# Tuning a helical minibinder against an Mss4-like protein

The target, an Mss4-like protein from a flowering plant (possibly just one domain): MVNYMLYISGELENLTNFQPRGGVDDPDFTYYFKLKCENCGEVTEKETCVSLNETLPLPKKGTTNLIQKCKFCKREGTVTMIPGRGSPLTNDSSETGKYAPLMVFDCRGYEPLDFAFSSGWKAESMEGTKFEDIDLSGGDFAEYDEKGECPVMISNVRAMFKVVDLSKKNL

The starting 72-residue minibinder: NRALREVRRAKRSFIIEAVSVWRAKRGYERMAAAGEDPERSAKMVEALEVIAKALMKIIKALMKEEKELEKQ

Predicted starting complex, target first:
């Protein structure tokens, strides 16, 4: 069992608080990424998807968000989401190239990789205009803030998974 | 509606260009503040501000056209 924190970054022009539409623990936000089997090393061809509100029972007790059998070696693993550790990406953090933590994934039998930015994001302009339906599947978002009389943009979005120790107070 | 899609596509393109111009302007502003070729840097800031203002006028015109097409 390994806990991976998903970190995100991007270039925010005149925008701040880049995060899922329902907040960092949005139960409906869907995470898309590939899985590498720890037993045979094969990477899934298609992205898997998980969300907090889609759960599966485990044989003994508790729930998980994904049960995945490797197509090659047939070993079974799980991905379980752990909310409560994320924060929005601020304008200041984006200007210094920093990453924001978003969601922890308890992975058993798999390593997550290649997170894909899709729809379901929000941000707000520095003047307070809300953009609550942001789709990044094309890699960027560009609009005009009428209140601020300036363009707003999200571009060069990046993500990484990093092994974390949840017993530490500062991840 | 093809006309609406074309206006929205144009608006997006000019917004991306405006952001590129603003980023370049900030670069020369930092050079000027650091004392790096201050006369040339200041001239570049002035030129890029003119370009940025022209792009804002185009974007505003496209937004007006977008609103008109949405009423149809």

The site is mostly strand. Target residues Ala142, Tyr144, Cys150, Pro151 and Met153 offer nonpolar surface, while Glu11, Glu13, Asp140, Glu143 and Glu146 supply negative charge. The binder meets them with two helices: the first contributes side chains from Lys11 to Arg26, the second from Met56 to Lys67.

All structures here are computed, and so are the effects on binding; nothing is measured. Each candidate alters the baseline, the best binder so far.

## 1. I15F+K60E

Binder Ile15 lies against target Ala142, Glu143 and Tyr144, and binder Lys60 leans on the same tyrosine. Predicted binding is sharply reduced. The candidate cannot be placed reliably, so there are no new contacts to read. A ring may crowd position 15, or the acidic site may repel the glutamate.

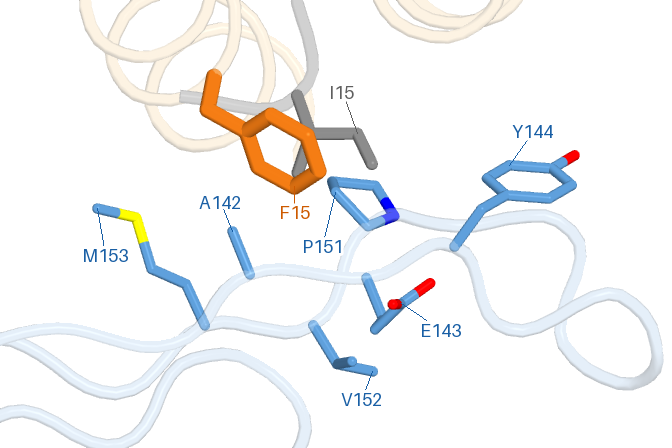
I15F, with the old side chain gray, the new one orange, and target residues including Ala142, Glu143 and Tyr144 blue. In every panel, a dashed line is a polar contact in that particular model; a bond that most other predictions lack is treated as absent in the text.

## 2. K11Y+I16N+M63R

In the binder, Lys11 pairs with target Glu143, Ile16 touches target Met153, and Met63 rests on target Tyr144 and Glu146. The modelled interface deteriorates. Tyr11 hydrogen-bonds to Glu143 and the Tyr144 backbone, and Arg63 takes over the Glu143 salt bridge, but Asn16 only grazes target Ala142. Binder Arg12 and Val19 also let go of target Asp140 and Glu13, respectively. The new polar contacts apparently do not cover these losses.

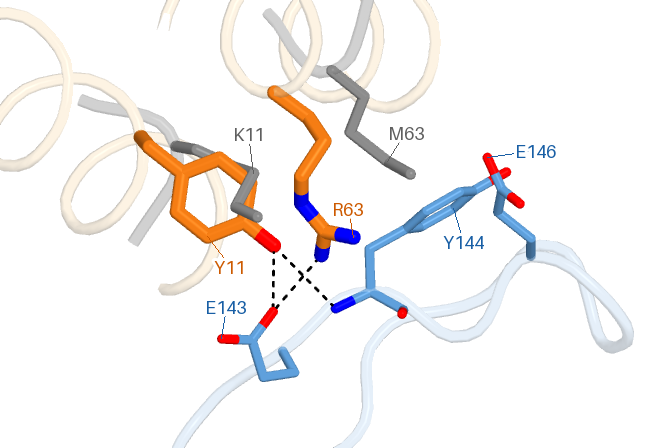
M63R and K11Y beside target Glu143, Tyr144 and Glu146.

## 3. W22N+K43E

Binder Trp22 sits against target Cys150 and Pro151, while Lys43, on the second helix, has no lasting contact. The modelled interface improves greatly, and both changes enter the baseline. Asn22 merely brushes target Glu13 and Pro151, and Glu43 finds no partner, so the contacts do not explain the gain. Removing the indole might let the helix settle better, though neither change is tested alone.

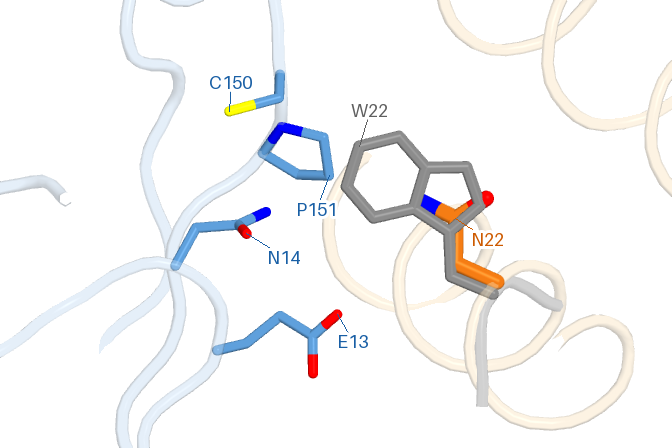
W22N near target Glu13, Asn14, Cys150 and Pro151.

## 4. R12Y+N22D

Binder Arg12 forms a salt bridge with Asp140 in a target loop, and Asn22 lies near target Glu13 and Pro151. This candidate is predicted to bind far more weakly. Tyr12 hydrogen-bonds to Asp140 and touches target Ala142, while Asp22 puts a carboxylate beside Glu13. Losing an attraction while adding a repulsion is the likely cost.

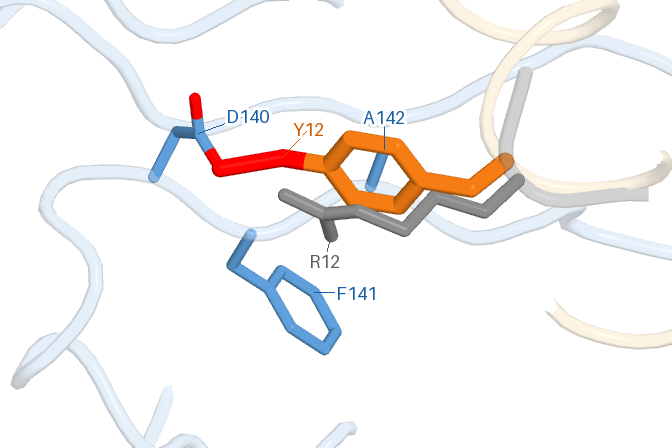
R12Y with target Asp140, Phe141 and Ala142.

## 5. I15L+N22T

Binder Ile15 covers the target strand from Ala142 to Tyr144, whereas Asn22 makes only glancing contact. Predicted binding is reduced. Leu15 keeps the isoleucine's partners and adds target Pro151, and Thr22 loses touch with the target. The contacts give no clear reason, though side-chain shape may matter at either position.

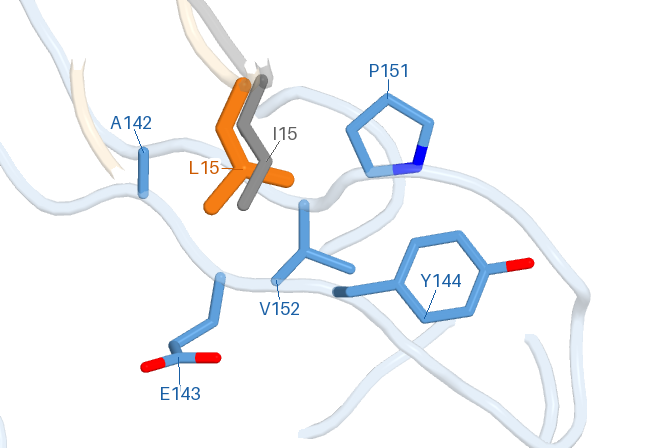
I15L against target Ala142, Glu143, Tyr144 and Pro151.

## 6. R40Y+M56G

On the binder's second helix, Arg40 has no regular partner, and Met56 contacts target Tyr144, Cys150 and Pro151. Predicted binding is improved, making this the baseline. Tyr40 stays unengaged and Gly56 scarcely reaches Tyr144, but binder Ala18 now meets Pro151. Removing bulk may let the first helix approach the proline, although the change at 40 could also contribute.

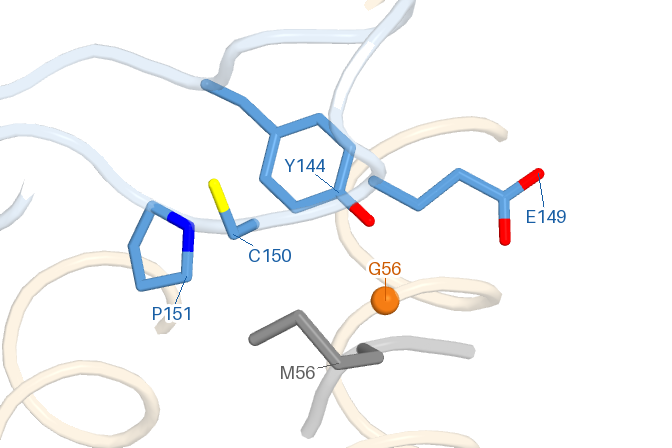
M56G opposite target Tyr144, Cys150 and Pro151.

## 7. R23W+M63Q

Binder Arg23 bridges to target Glu11 and Glu13, and Met63 lies along target Tyr144 and Glu146. The modelled interface deteriorates badly. Gln63 stays on Tyr144 and hydrogen-bonds to Glu146, but Trp23 only skims Glu13, and binder Ile15 slips off Tyr144. The lost salt bridges are the main suspect, since an indole cannot balance these acids.

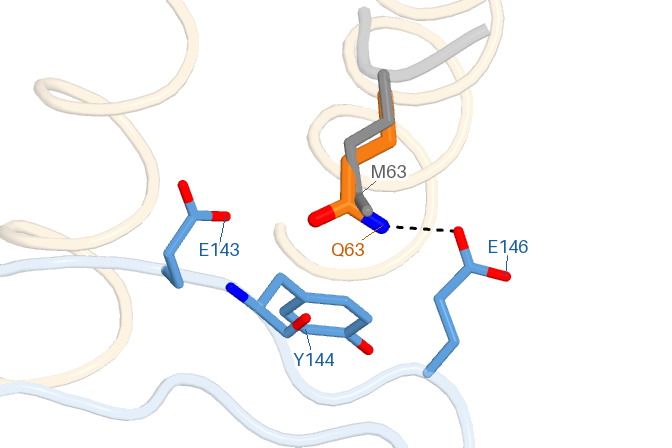
M63Q beside target Glu143, Tyr144 and Glu146.

## 8. I15K+I16Y+M63R

These binder residues are all nonpolar: Ile15 meets target Ala142 through Tyr144, Ile16 meets target Met153, and Met63 meets target Tyr144 and Glu146. Much weaker binding is predicted. Lys15 and Arg63 both pair with target Glu143, Arg63 also with Glu146, and Tyr16 hydrogen-bonds to target Asp140. Meanwhile binder Lys11 and Arg12 lose their salt bridges, suggesting that the newcomers compete for acids that already had partners.

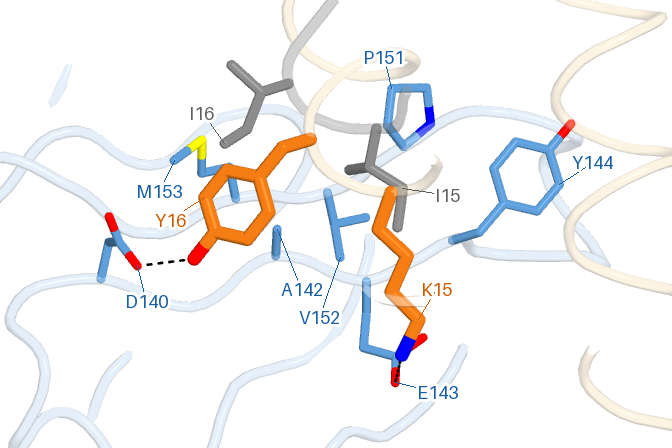
I15K and I16Y among target Asp140, Ala142, Glu143 and Met153.

## 9. I16W+R26A

Binder Ile16 touches target Met153, and binder Arg26 pairs with target Glu13. The candidate is predicted to bind more weakly. Trp16 spans target Asp140 and Met153, but Ala26 makes no stable contact, and binder Ile15 leaves target Tyr144. The larger ring probably fails to repay the missing salt bridge, and may disturb its neighbour.

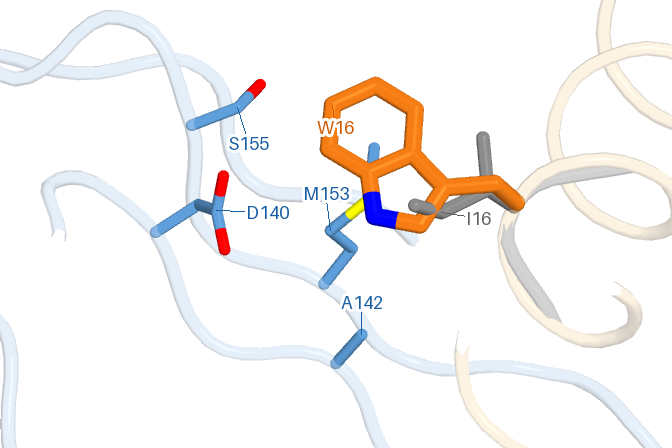
I16W near target Asp140, Ala142 and Met153.

## 10. A18W+V19N

Binder Ala18 and Val19 share target Pro151, with the valine also reaching target Glu13 and Met153. Predicted binding is greatly reduced. Trp18 lies on target Glu13, Asn14 and Pro151, Asn19 hardly engages, and the binder shifts. Despite new contacts elsewhere, binder Lys11 and Ile15 lose target Glu143. Added bulk beside a newly polar residue plausibly unseats the helix.

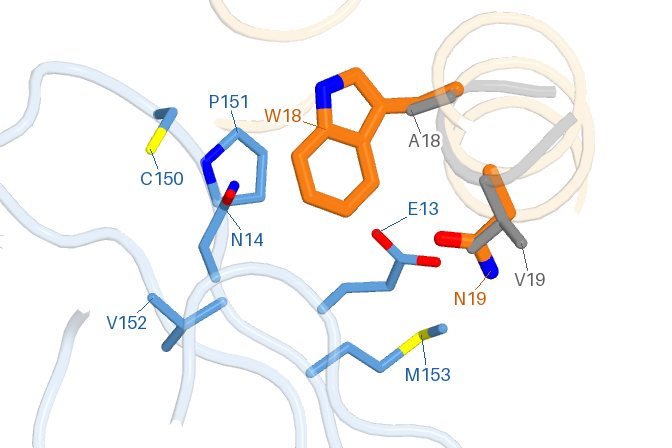
A18W and V19N near target Glu13, Asn14, Pro151 and Met153, with the old binder overlaid on the new pose.

## 11. R12Q+I16V

Binder Arg12 holds target Asp140, and one turn along, Ile16 rests on target Met153. The modelled interface deteriorates. Gln12 hydrogen-bonds to the backbone of target Ala142, and Val16 just reaches the methionine. Lost charge and thinner nonpolar contact could each be responsible.

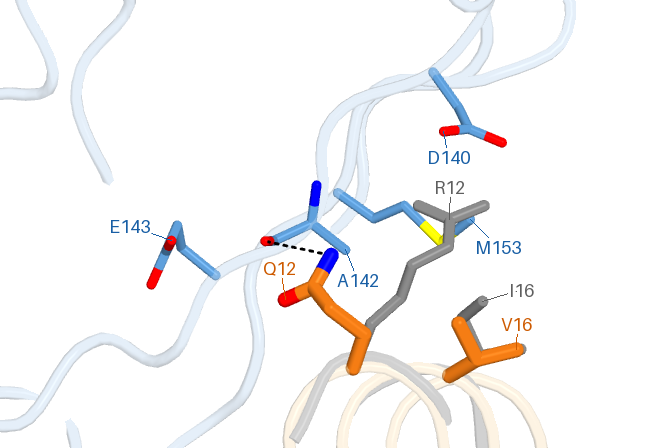
R12Q and I16V with target Asp140, Ala142 and Met153.

## 12. V19P+R23I+K67R

Binder Val19 nestles against target Glu13, Pro151 and Met153, Arg23 pairs with target Glu11 and Glu13, and Lys67 by now only brushes target Glu146. Predicted binding is severely reduced, and no dependable arrangement of the complex emerges. Proline may distort the first helix, while isoleucine cannot replace the arginine's charge.

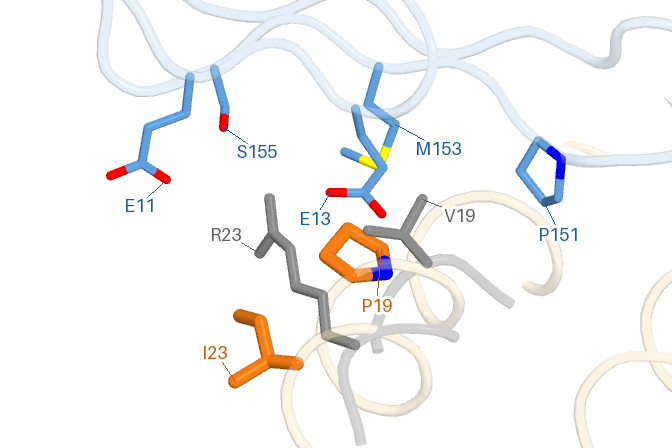
V19P and R23I with target Glu11, Glu13, Pro151 and Met153.

## 13. R12N+R26N

Binder Arg12 and Arg26 form salt bridges to target Asp140 and Glu13, respectively. The prediction is for weaker binding. Asn12 grazes target Ala142, and Asn26 has no consistent partner. Short, neutral amides seem poor substitutes for long, positive side chains here.

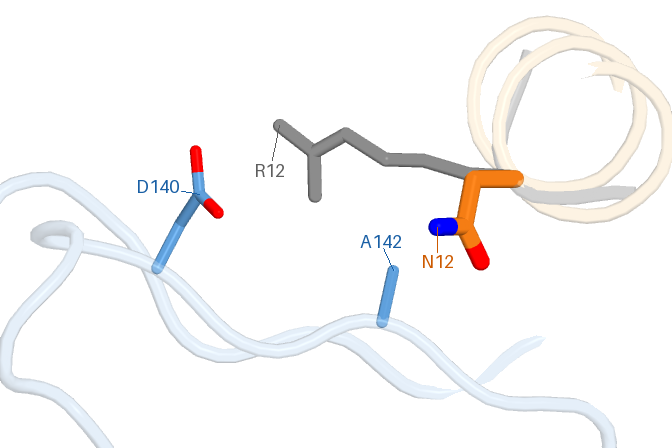
R12N beside target Asp140 and Ala142.

## 14. I16L+K60V+A61P

Binder Ile16 contacts target Met153, Lys60 lies on target Tyr144, and Ala61 has no regular target contact. This candidate is predicted to bind more tightly and becomes the baseline. Leu16 keeps Met153, Val60 touches target Glu146 as well as Tyr144, and Pro61 remains unengaged. A better nonpolar fit may outweigh the new proximity of binder Glu66 to target Glu143. Proline could also reshape the second helix, so no single change earns the credit.

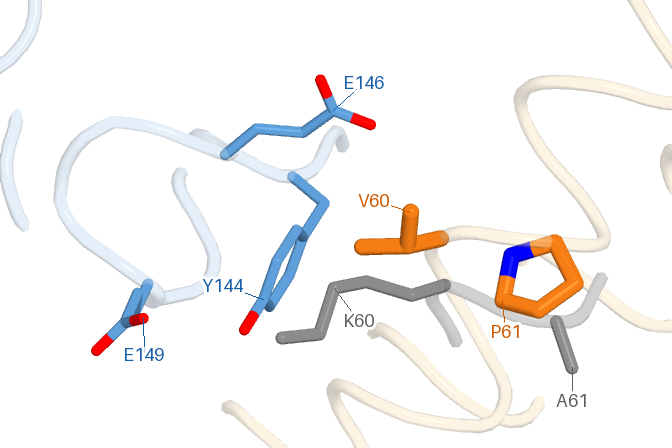
K60V and A61P near target Tyr144, Glu146 and Glu149.

## 15. R12K+R23P

In this baseline, binder Arg12 pairs with target Asp140, and Arg23 with target Glu13. The modelled interface deteriorates sharply. Lys12 preserves its salt bridge, but Pro23 has no steady partner, and binder Val19 also loses Glu13. The proline is the likelier cause, removing a charge and perhaps bending the helix.

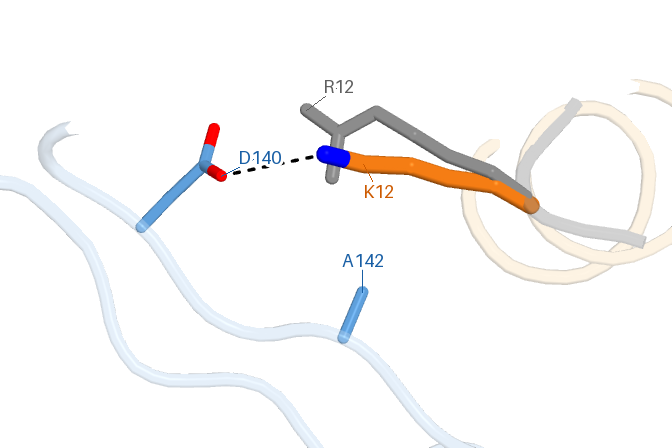
R12K next to target Asp140 and Ala142.

## The resulting design

Candidate 14 is the best overall, carrying I16L+W22N+R40Y+K43E+M56G+K60V+A61P. Its interface is modelled with confidence, and it is predicted to bind far more tightly than the starting binder.

Its sequence: NRALREVRRAKRSFILEAVSVNRAKRGYERMAAAGEDPEYSAEMVEALEVIAKALGKIIVPLMKEEKELEKQ

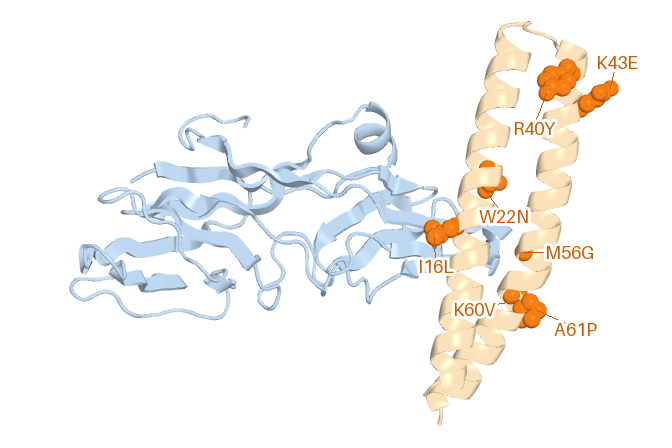
The final complex, with the target pale blue, the binder pale orange, and side chains that differ from the start as orange spheres.

## What this target wants

The predictions favor a helix with modest nonpolar side chains flanked by positive charges. Binder Ile15, Leu16, Ala18 and Val19 cover the target surface around Ala142, Tyr144, Pro151 and Met153. At one end, binder Lys11 and Arg12 pair with target Glu143 and Asp140; at the other, binder Arg23 and Arg26 converge on target Glu13. On the second helix, nonpolar Ile59, Val60 and Met63 gather around target Tyr144.

The favored designs also carry less bulk at binder positions 22 and 56, with asparagine and glycine. The predictions argue against removing the interface arginines, placing an acid beside target Glu13, adding rivals for existing salt bridges, or putting large rings or proline on the first helix's contact face. Because every candidate combines changes, these preferences for individual positions remain inferences.